Minibinder design against a siderophore-interacting protein

A tryptophan ends the target chain and forms part of the binding site, along with several loops and a helix rich in basic and aromatic side chains. The target is a siderophore-interacting protein from Streptosporangiales, possibly a single domain of it, and the binder has 80 residues. Nothing here is measured in a lab: the structures are predicted, and each outcome is computed from the modelled interface.

Target sequence: MARTMRDRLFGKYAMEGTVTVAEQVTSAMRRIRLETSQPVAFPYTPGQPVRIQLKDPLSVLGLLRPADTLRTYTIWDLDPARTAIELRIHLYDGDGIGLTWARAARPRNRVTFW

Starting binder: SNNDFHLSLKDAQEMLQILKEDPEDVMMAQLFISKVVMARDVELIKGLTKEEKEIAIRVFEKYGTPEERRILRELMAKAQ

Structure prediction before any mutation:
């Protein structure tokens, strides 16, 4: 029952969105815009993060290393209508899942976030 | 204020029970933190038991960002 309750909580509170913009702002900075299927108005303060699910938590890797399925990004801006989240992601050297996602993200990609 | 998001007390307490039994459940910890911050609900905090508040504080200390920890401290202070 704890696993069923856990799944219910993730199903109820995880959000779904779509990448609508993915572009280089500079050689080292990627802009990603996420739009939700429905507006969700919530308070925003500078520095507030969002957590993006980058790997399937039910895959072999996700079951073994759940922390490696998420990355936390700072919300750069929240659209006044609260339908879109702007991210600015620094592309330092490396091949972690966050950098891989940031480089590969394209419009129409679907994203689970919370 | 303009906040359409709600986190129910029952659901928050269920998350905290899961985290009590498995403090290393990073996915549930991250979900709990994110939704407490999104809700910013002083009445929710008032509804938590002393033990649940202590678990929440430990979860934010371990897995929260500095800004998220600051937000929880403000909510806890207002809930007193």
């Amino acid at each position: 029952m704890a696993r069923t309750m856990r799944d219910r909580l993730f199903g109820k509170y995880a959000m779904e969105g779509t990448v609508t913009v993915a572009e280089q702002v500079t050689s080292a900075m990627r802009r990603i815009r996420l739009e939700t299927s429905q507006p969700v108005a919530f308070p925003y303060t500078p520095g507030q993060p969002v957590r993006i699910q980058l790997k399937d938590p039910l895959s072999v890797l996700g079951l073994l290393r759940p922390a490696d399925t998420l990355r936390t990004y700072t919300i750069w801006d929240l659209d006044p209508a609260r339908t879109a989240i702007e991210l600015r992601i620094h592309l330092y050297d490396g091949d972690g899942i966050g950098l891989t996602w940031a480089r590969a993200a394209r419009p129409r990609n679907r994203v689970t976030f919370w | 204020s303009n906040n359409d998001f709600h986190l129910s007390l029952k659901d928050a307490q269920e998350m905290l029970q899961i985290l009590k039994e498995d403090p290393e459940d990073v996915m549930m910890a991250q979900l709990f933190i994110s939704k407490v911050v999104m809700a910013r609900d002083v009445e929710l905090i008032k509804g938590l038991t002393k033990e649940e508040k202590e678990i929440a504080i430990r979860v934010f200390e371990k897995y929260g960002t500095p800004e998220e920890r600051r937000i929880l401290r403000e909510l806890m202070a207002k809930a007193q």

In the starting design, binder helix 1 lies along the target helix that runs through M5 and Y13, while helix 2 crosses target F10, R51 and the terminal W114. Each round makes substitutions in the reference, the best binder so far, and is compared with it.

Round 1. M27A leaves predicted binding essentially unchanged. Binder M27, in helix 2, rests against target F10, P57, P66, L70 and W114, whereas alanine reaches only F10. The methionine's broad contact apparently contributes little. The starting design remains the reference.

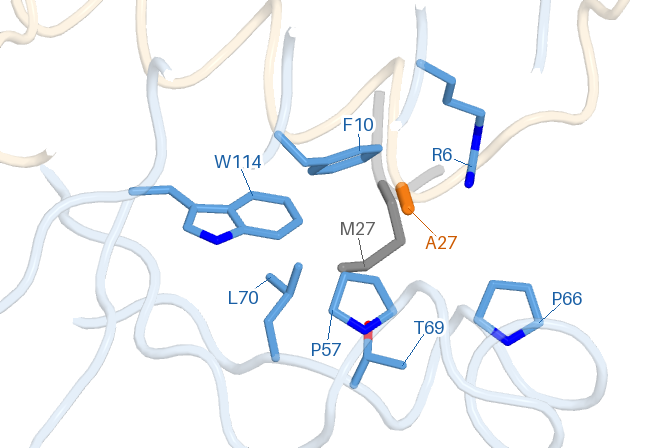
M27A near target F10, P57, P66, L70 and W114, with the old side chain gray, the new one orange and target residues blue. In every panel, a dashed line is a polar contact in that particular model; a bond that most other predictions lack is treated as absent in the text.

Round 2. D11N with D25I is expected to reduce affinity sharply. Binder D11, in helix 1, forms salt bridges with target R8 and K12 and a hydrogen bond with Y13, while binder D25, in a loop, pairs with target R6. The variant has no reliable pose. Removing two acids from a basic surface is a plausible cause, though their shares cannot be separated.

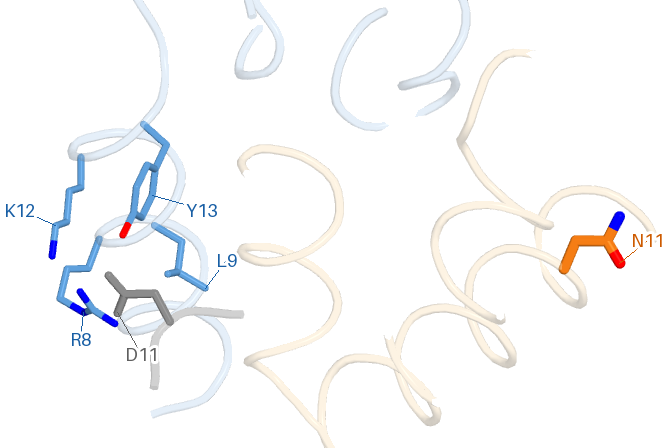
D11N, laid onto the earlier pose, with target R8, L9, K12 and Y13.

Round 3. D11L alone ranks far worse. Leucine can make neither the salt bridges to target R8 and K12 nor the hydrogen bond to Y13, and again no dependable pose emerges. This single change suggests that the aspartate anchors helix 1.

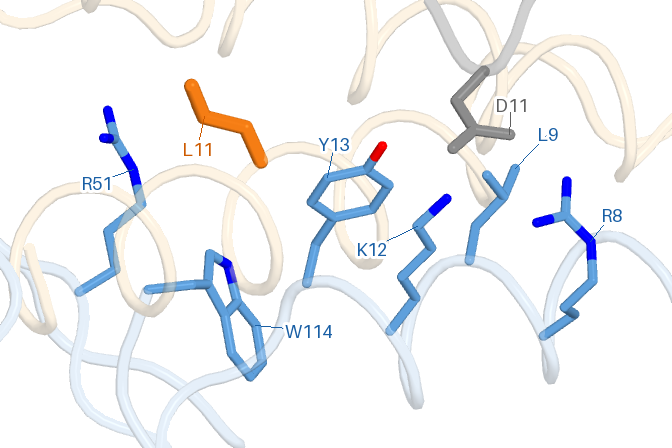
D11L, laid onto the earlier pose, with target R8, L9, K12 and Y13.

Round 4. Y63V is computed to be unfavorable. Binder Y63, in helix 4, only grazes target R51, and valine makes no lasting contact. Direct contacts explain little here. The ring may support its neighbors, since binder E68 also loses touch with target P49.

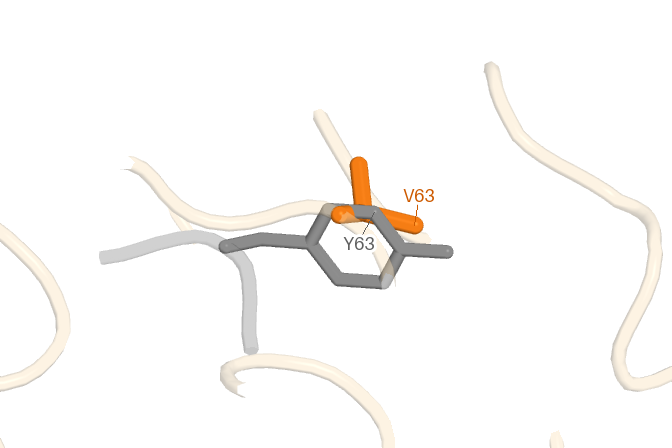
Y63V, with no target residue close enough to be drawn.

Round 5. Together, M27N, M38R and E67Y improve predicted binding. Binder N27 keeps target F10, P57 and W114 and adds a hydrogen bond to T69. Binder R38, also in helix 2, gives up target M15, retains F42 and hydrogen-bonds to the backbone of P49 and W114. In helix 5, where glutamate hardly reached the target, Y67 lies along the T45 to P49 stretch and hydrogen-bonds to T45 and Q48. Any of these could account for the gain, and all three enter the new reference.

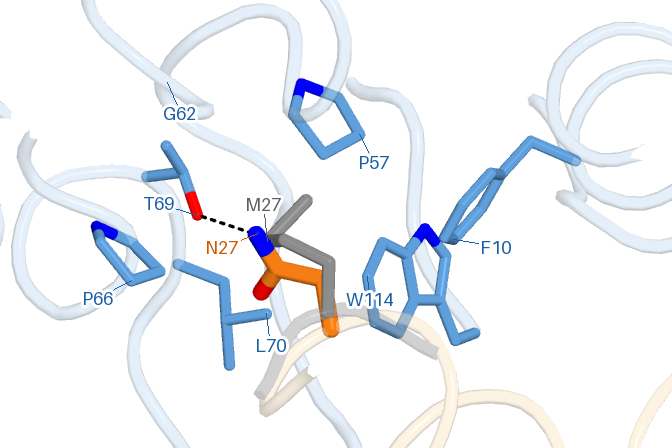
M27N with target F10, P57, P66, T69, L70 and W114.

Round 6. D11M, E14Q and Y67H are expected to hurt badly. They remove the binder's helix 1 charges facing target R8 and K12 and shrink the ring beside target Q48 and P49. The variant cannot be placed with confidence. Losing D11 may be enough, given round 3, so little is learned about the other two.

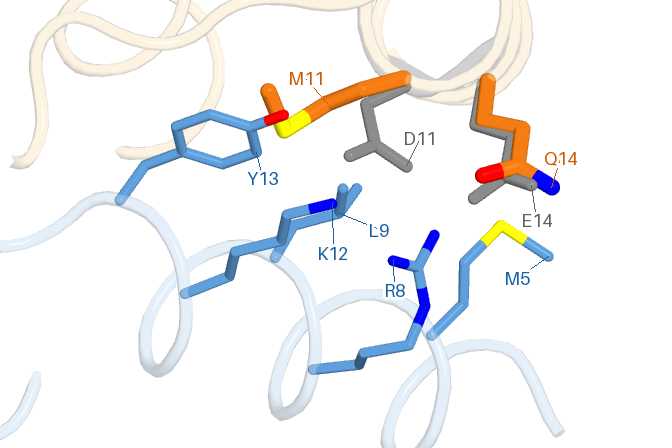
D11M and E14Q, laid onto the earlier pose, with target M5, R8, K12 and Y13.

Round 7. With D11L and R40L, predicted binding is greatly reduced. Binder L11 merely touches target K12, with no salt bridges. Binder R40, in a loop, contacts target P43 and hydrogen-bonds to Q48, and leucine does neither. The result fits round 3 and leaves the cost of R40L unknown.

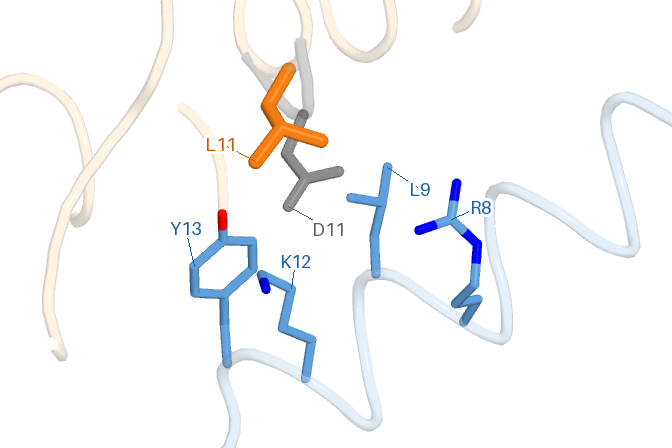
D11L with target R8, L9, K12 and Y13.

Round 8. S34E is computed to be strongly unfavorable. Binder S34, in helix 2, hydrogen-bonds to target R51 and sits against W114. Glutamate keeps the W114 contact and makes a salt bridge with R51, which looks like a gain on paper. The position may be too tight for a longer, charged side chain, and binder R40 does lose its hydrogen bond to target Q48.

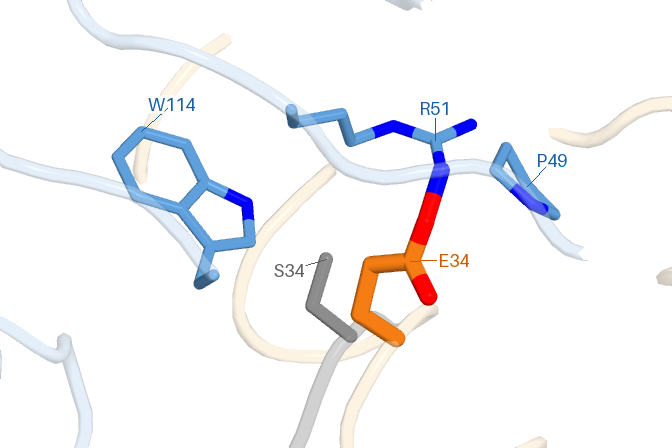
S34E with target P49, R51 and W114.

Round 9. The pair M15L and Q30E ranks much worse. In binder helix 1, methionine covers target L9 and Y13, but leucine reaches only L9. In helix 2, E30 turns a hydrogen bond with target R51 into a salt bridge while losing L70 and W114. Either loss of packing could be responsible.

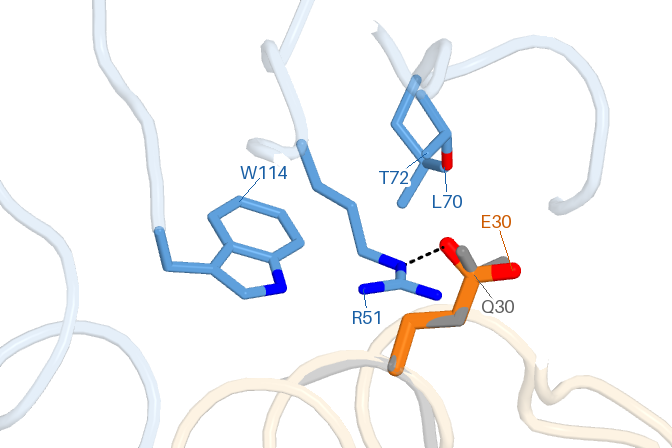
Q30E with target R51, L70, T72 and W114.

Round 10. N27E with Y67E is expected to reduce affinity. Binder E27 leaves target P57, T69 and W114 to pair with R6 and hydrogen-bond to Q53, while binder D22 loses its own bridge to R6. Binder E67 keeps none of the tyrosine's contacts. The new salt bridge seems only to replace an existing one, at the price of contacts elsewhere.

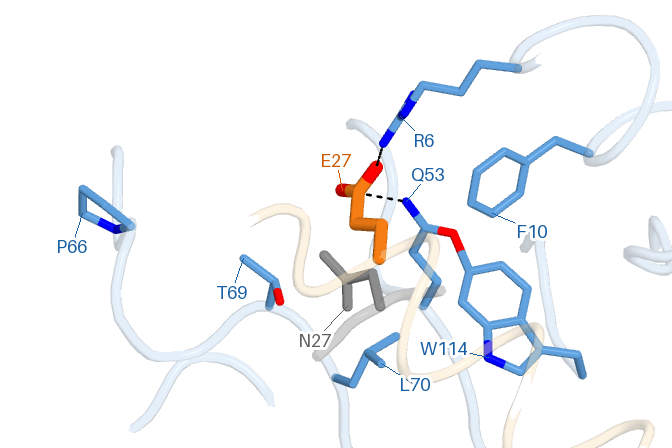
N27E with target R6, F10, Q53, T69 and W114.

Round 11. Q30E and R70K reduce predicted binding. Binder E30 again bridges to target R51 and abandons L70 and W114, and binder S34 loses its hydrogen bond to R51. Binder R70, in helix 5, only brushes target T45, and lysine has no steady contact. That makes Q30E the likelier cause, though it is not tested alone.

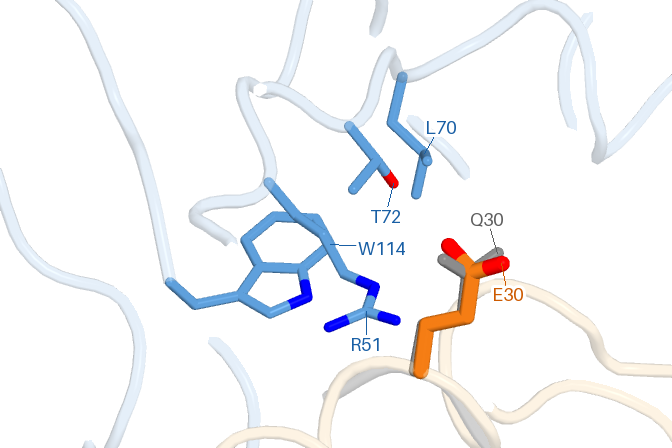
Q30E with target R51, L70, T72 and W114.

Round 12. D4R, I18V and E68L rank far below the reference. Binder R4, in the first loop, gains hydrogen bonds to the backbone of target G11 and A14, and V18 keeps isoleucine's contacts with target M5 and R6. In helix 5, L68 loses glutamate's salt bridge to target R51 and its contact with P49. That is the most visible loss, although an arginine near the basic target helix might also cost something.

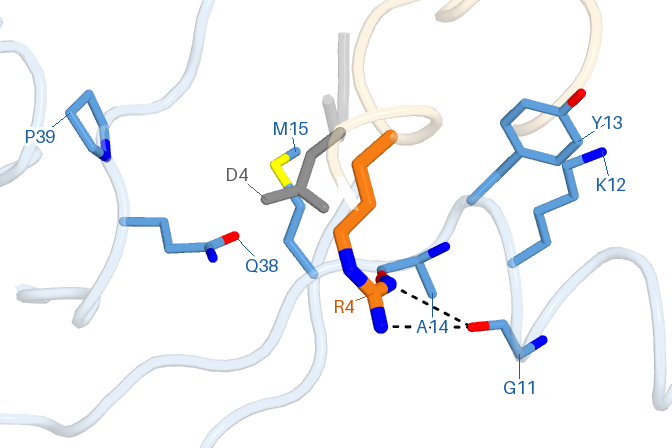
D4R with target G11, K12, Y13, A14 and P39.

Round 13. L31M is expected to enhance affinity. Binder L31, in helix 2, sits among target F10, Y13 and W114. Methionine keeps all three and also reaches A14, while binder N27 gains a hydrogen bond to the backbone of target P66. A longer, flexible side chain probably fits this aromatic cluster better than a branched one. This variant becomes the reference.

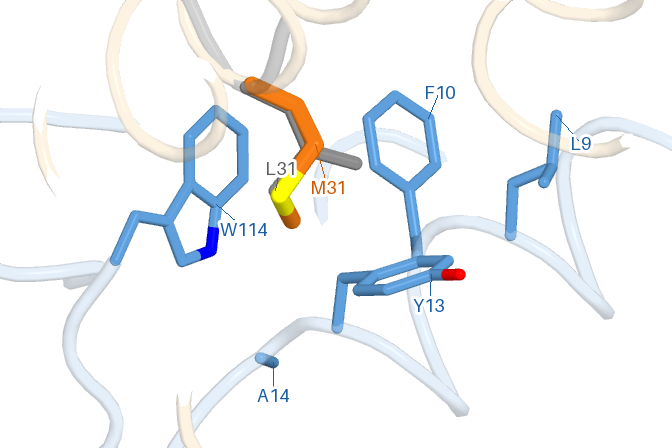
L31M with target F10, Y13, A14 and W114.

Round 14. F5Y, Y63M and E68A are expected to hurt. In the binder's first loop, the ring at position 5 shifts from target M15 and V40 toward P43. Binder M63 has no steady contact, and A68 loses target P49 and R51. The result agrees with rounds 4 and 12 but isolates none of the three.

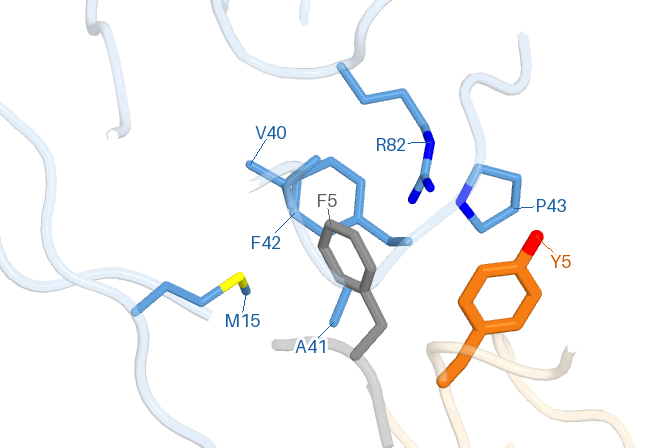
F5Y with target M15, V40, A41, F42 and P43.

Round 15. Predicted binding is much reduced by N3H, M31L and Y67R. Binder position 3 makes no steady contact before or after. Binder L31 gives up target A14, undoing round 13, and R67 only skims target T45 and P49, without the tyrosine's hydrogen bonds. The latter two changes probably both contribute.

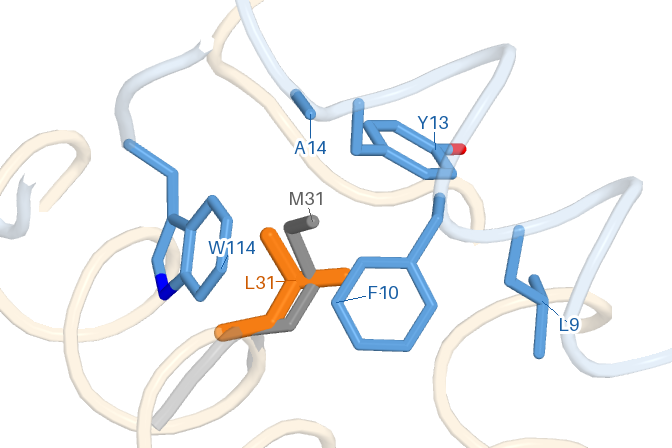
M31L with target F10, Y13, A14 and W114.

Round 16. E14R with Y67I is computed to be highly unfavorable. Binder E14 pairs with target R8, so arginine would bring like charges together. Isoleucine cannot supply the hydrogen bonds that binder Y67 makes to target T45 and Q48. No trustworthy pose results, so both explanations remain inferences.

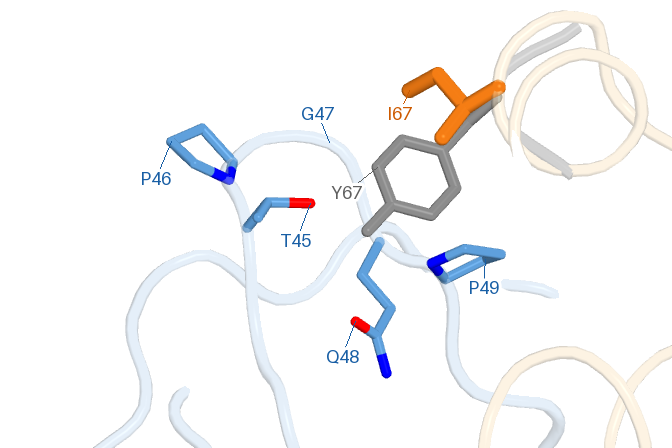
Y67I, laid onto the earlier pose, with target T45, G47, Q48 and P49.

Round 17. L7M, D11K and R40N rank far worse. Binder M7, in the first loop, loses target Y13, and N40 loses target P43 and Q48. Binder K11 puts a positive charge beside target K12, and binder E14 also loses its bridge to target R8. The charge reversal is the leading suspect, in line with the other replacements of D11.

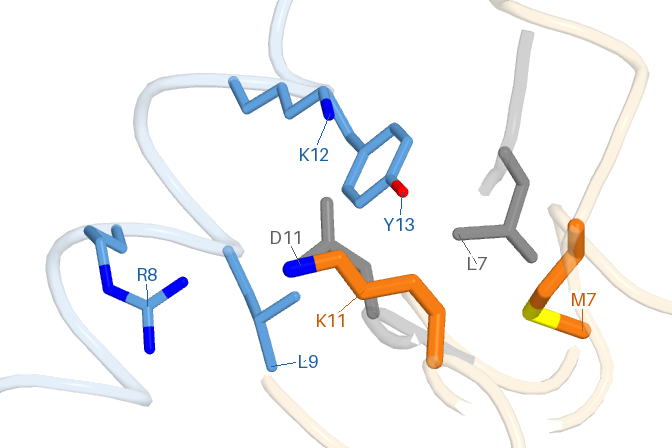
D11K and L7M with target R8, L9, K12 and Y13.

Round 18. K10Q with I33T is expected to help. Binder position 10, in helix 1, has no steady target contact either way, and position 33, in helix 2, remains at the fringe of target R51. Binder T65 newly touches target P49, but the contacts do not really explain the gain. One less positive charge near a basic target may play a part. Both substitutions join the reference.

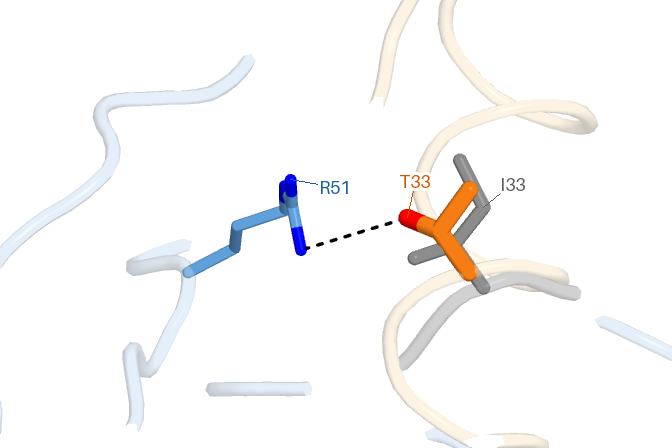
I33T with target R51.

Round 19. E14D, K35M and K50P lower predicted affinity. Binder D14 keeps target M5 and the salt bridge to R8. In helix 2, M35 still lies against target Y13 and W114 but cannot make lysine's hydrogen bond to the Y13 backbone. Binder position 50 has no steady target contact, though proline could disturb helix 4. The cause is unresolved, and the reference stands.

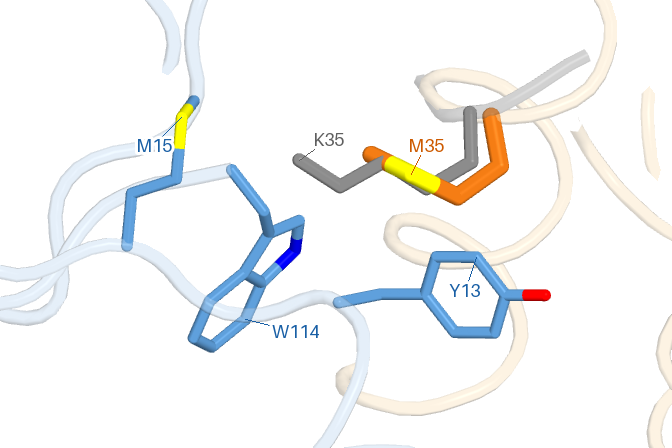
K35M with target Y13, M15 and W114.

The best design is that of round 18, carrying K10Q, M27N, L31M, I33T, M38R and E67Y. It ranks far better than the start, and its interface is predicted with confidence.

Final binder: SNNDFHLSLQDAQEMLQILKEDPEDVNMAQMFTSKVVRARDVELIKGLTKEEKEIAIRVFEKYGTPYERRILRELMAKAQ

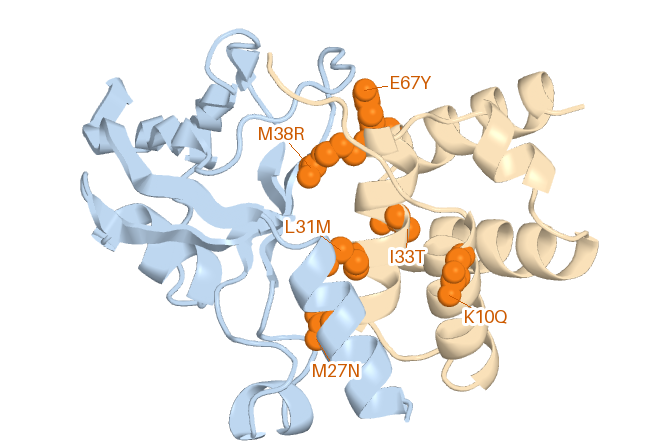
The whole final complex, with the target pale blue, the binder pale orange and the side chains that differ from the start as orange spheres.

Against this target, the predictions favor acids facing the basic helix. Binder D11, between target R8, K12 and Y13, has the clearest support: every variant replacing it ranks far worse. Binder E14 pairs with target R8, and D22 and D25 with R6, though none is tested alone. At the cluster of target F10, Y13 and W114, methionine is favored over leucine at binder position 31, with binder M15, M28 and K35 covering the neighboring surface. Position 27 tolerates a small side chain.

Around target R51, the favored arrangement is neutral hydrogen bonding from binder Q30 and S34, with E68 supplying the salt bridge. Along target F42 to P49, the best design uses binder R38, R40 and the ring and hydroxyl of Y67, all supported only by combined changes. The predictions argue against positive charge at binder positions 11 and probably 14, against glutamate at 34 and probably 30, and against trimming Y63 to valine despite its slight contact with the target.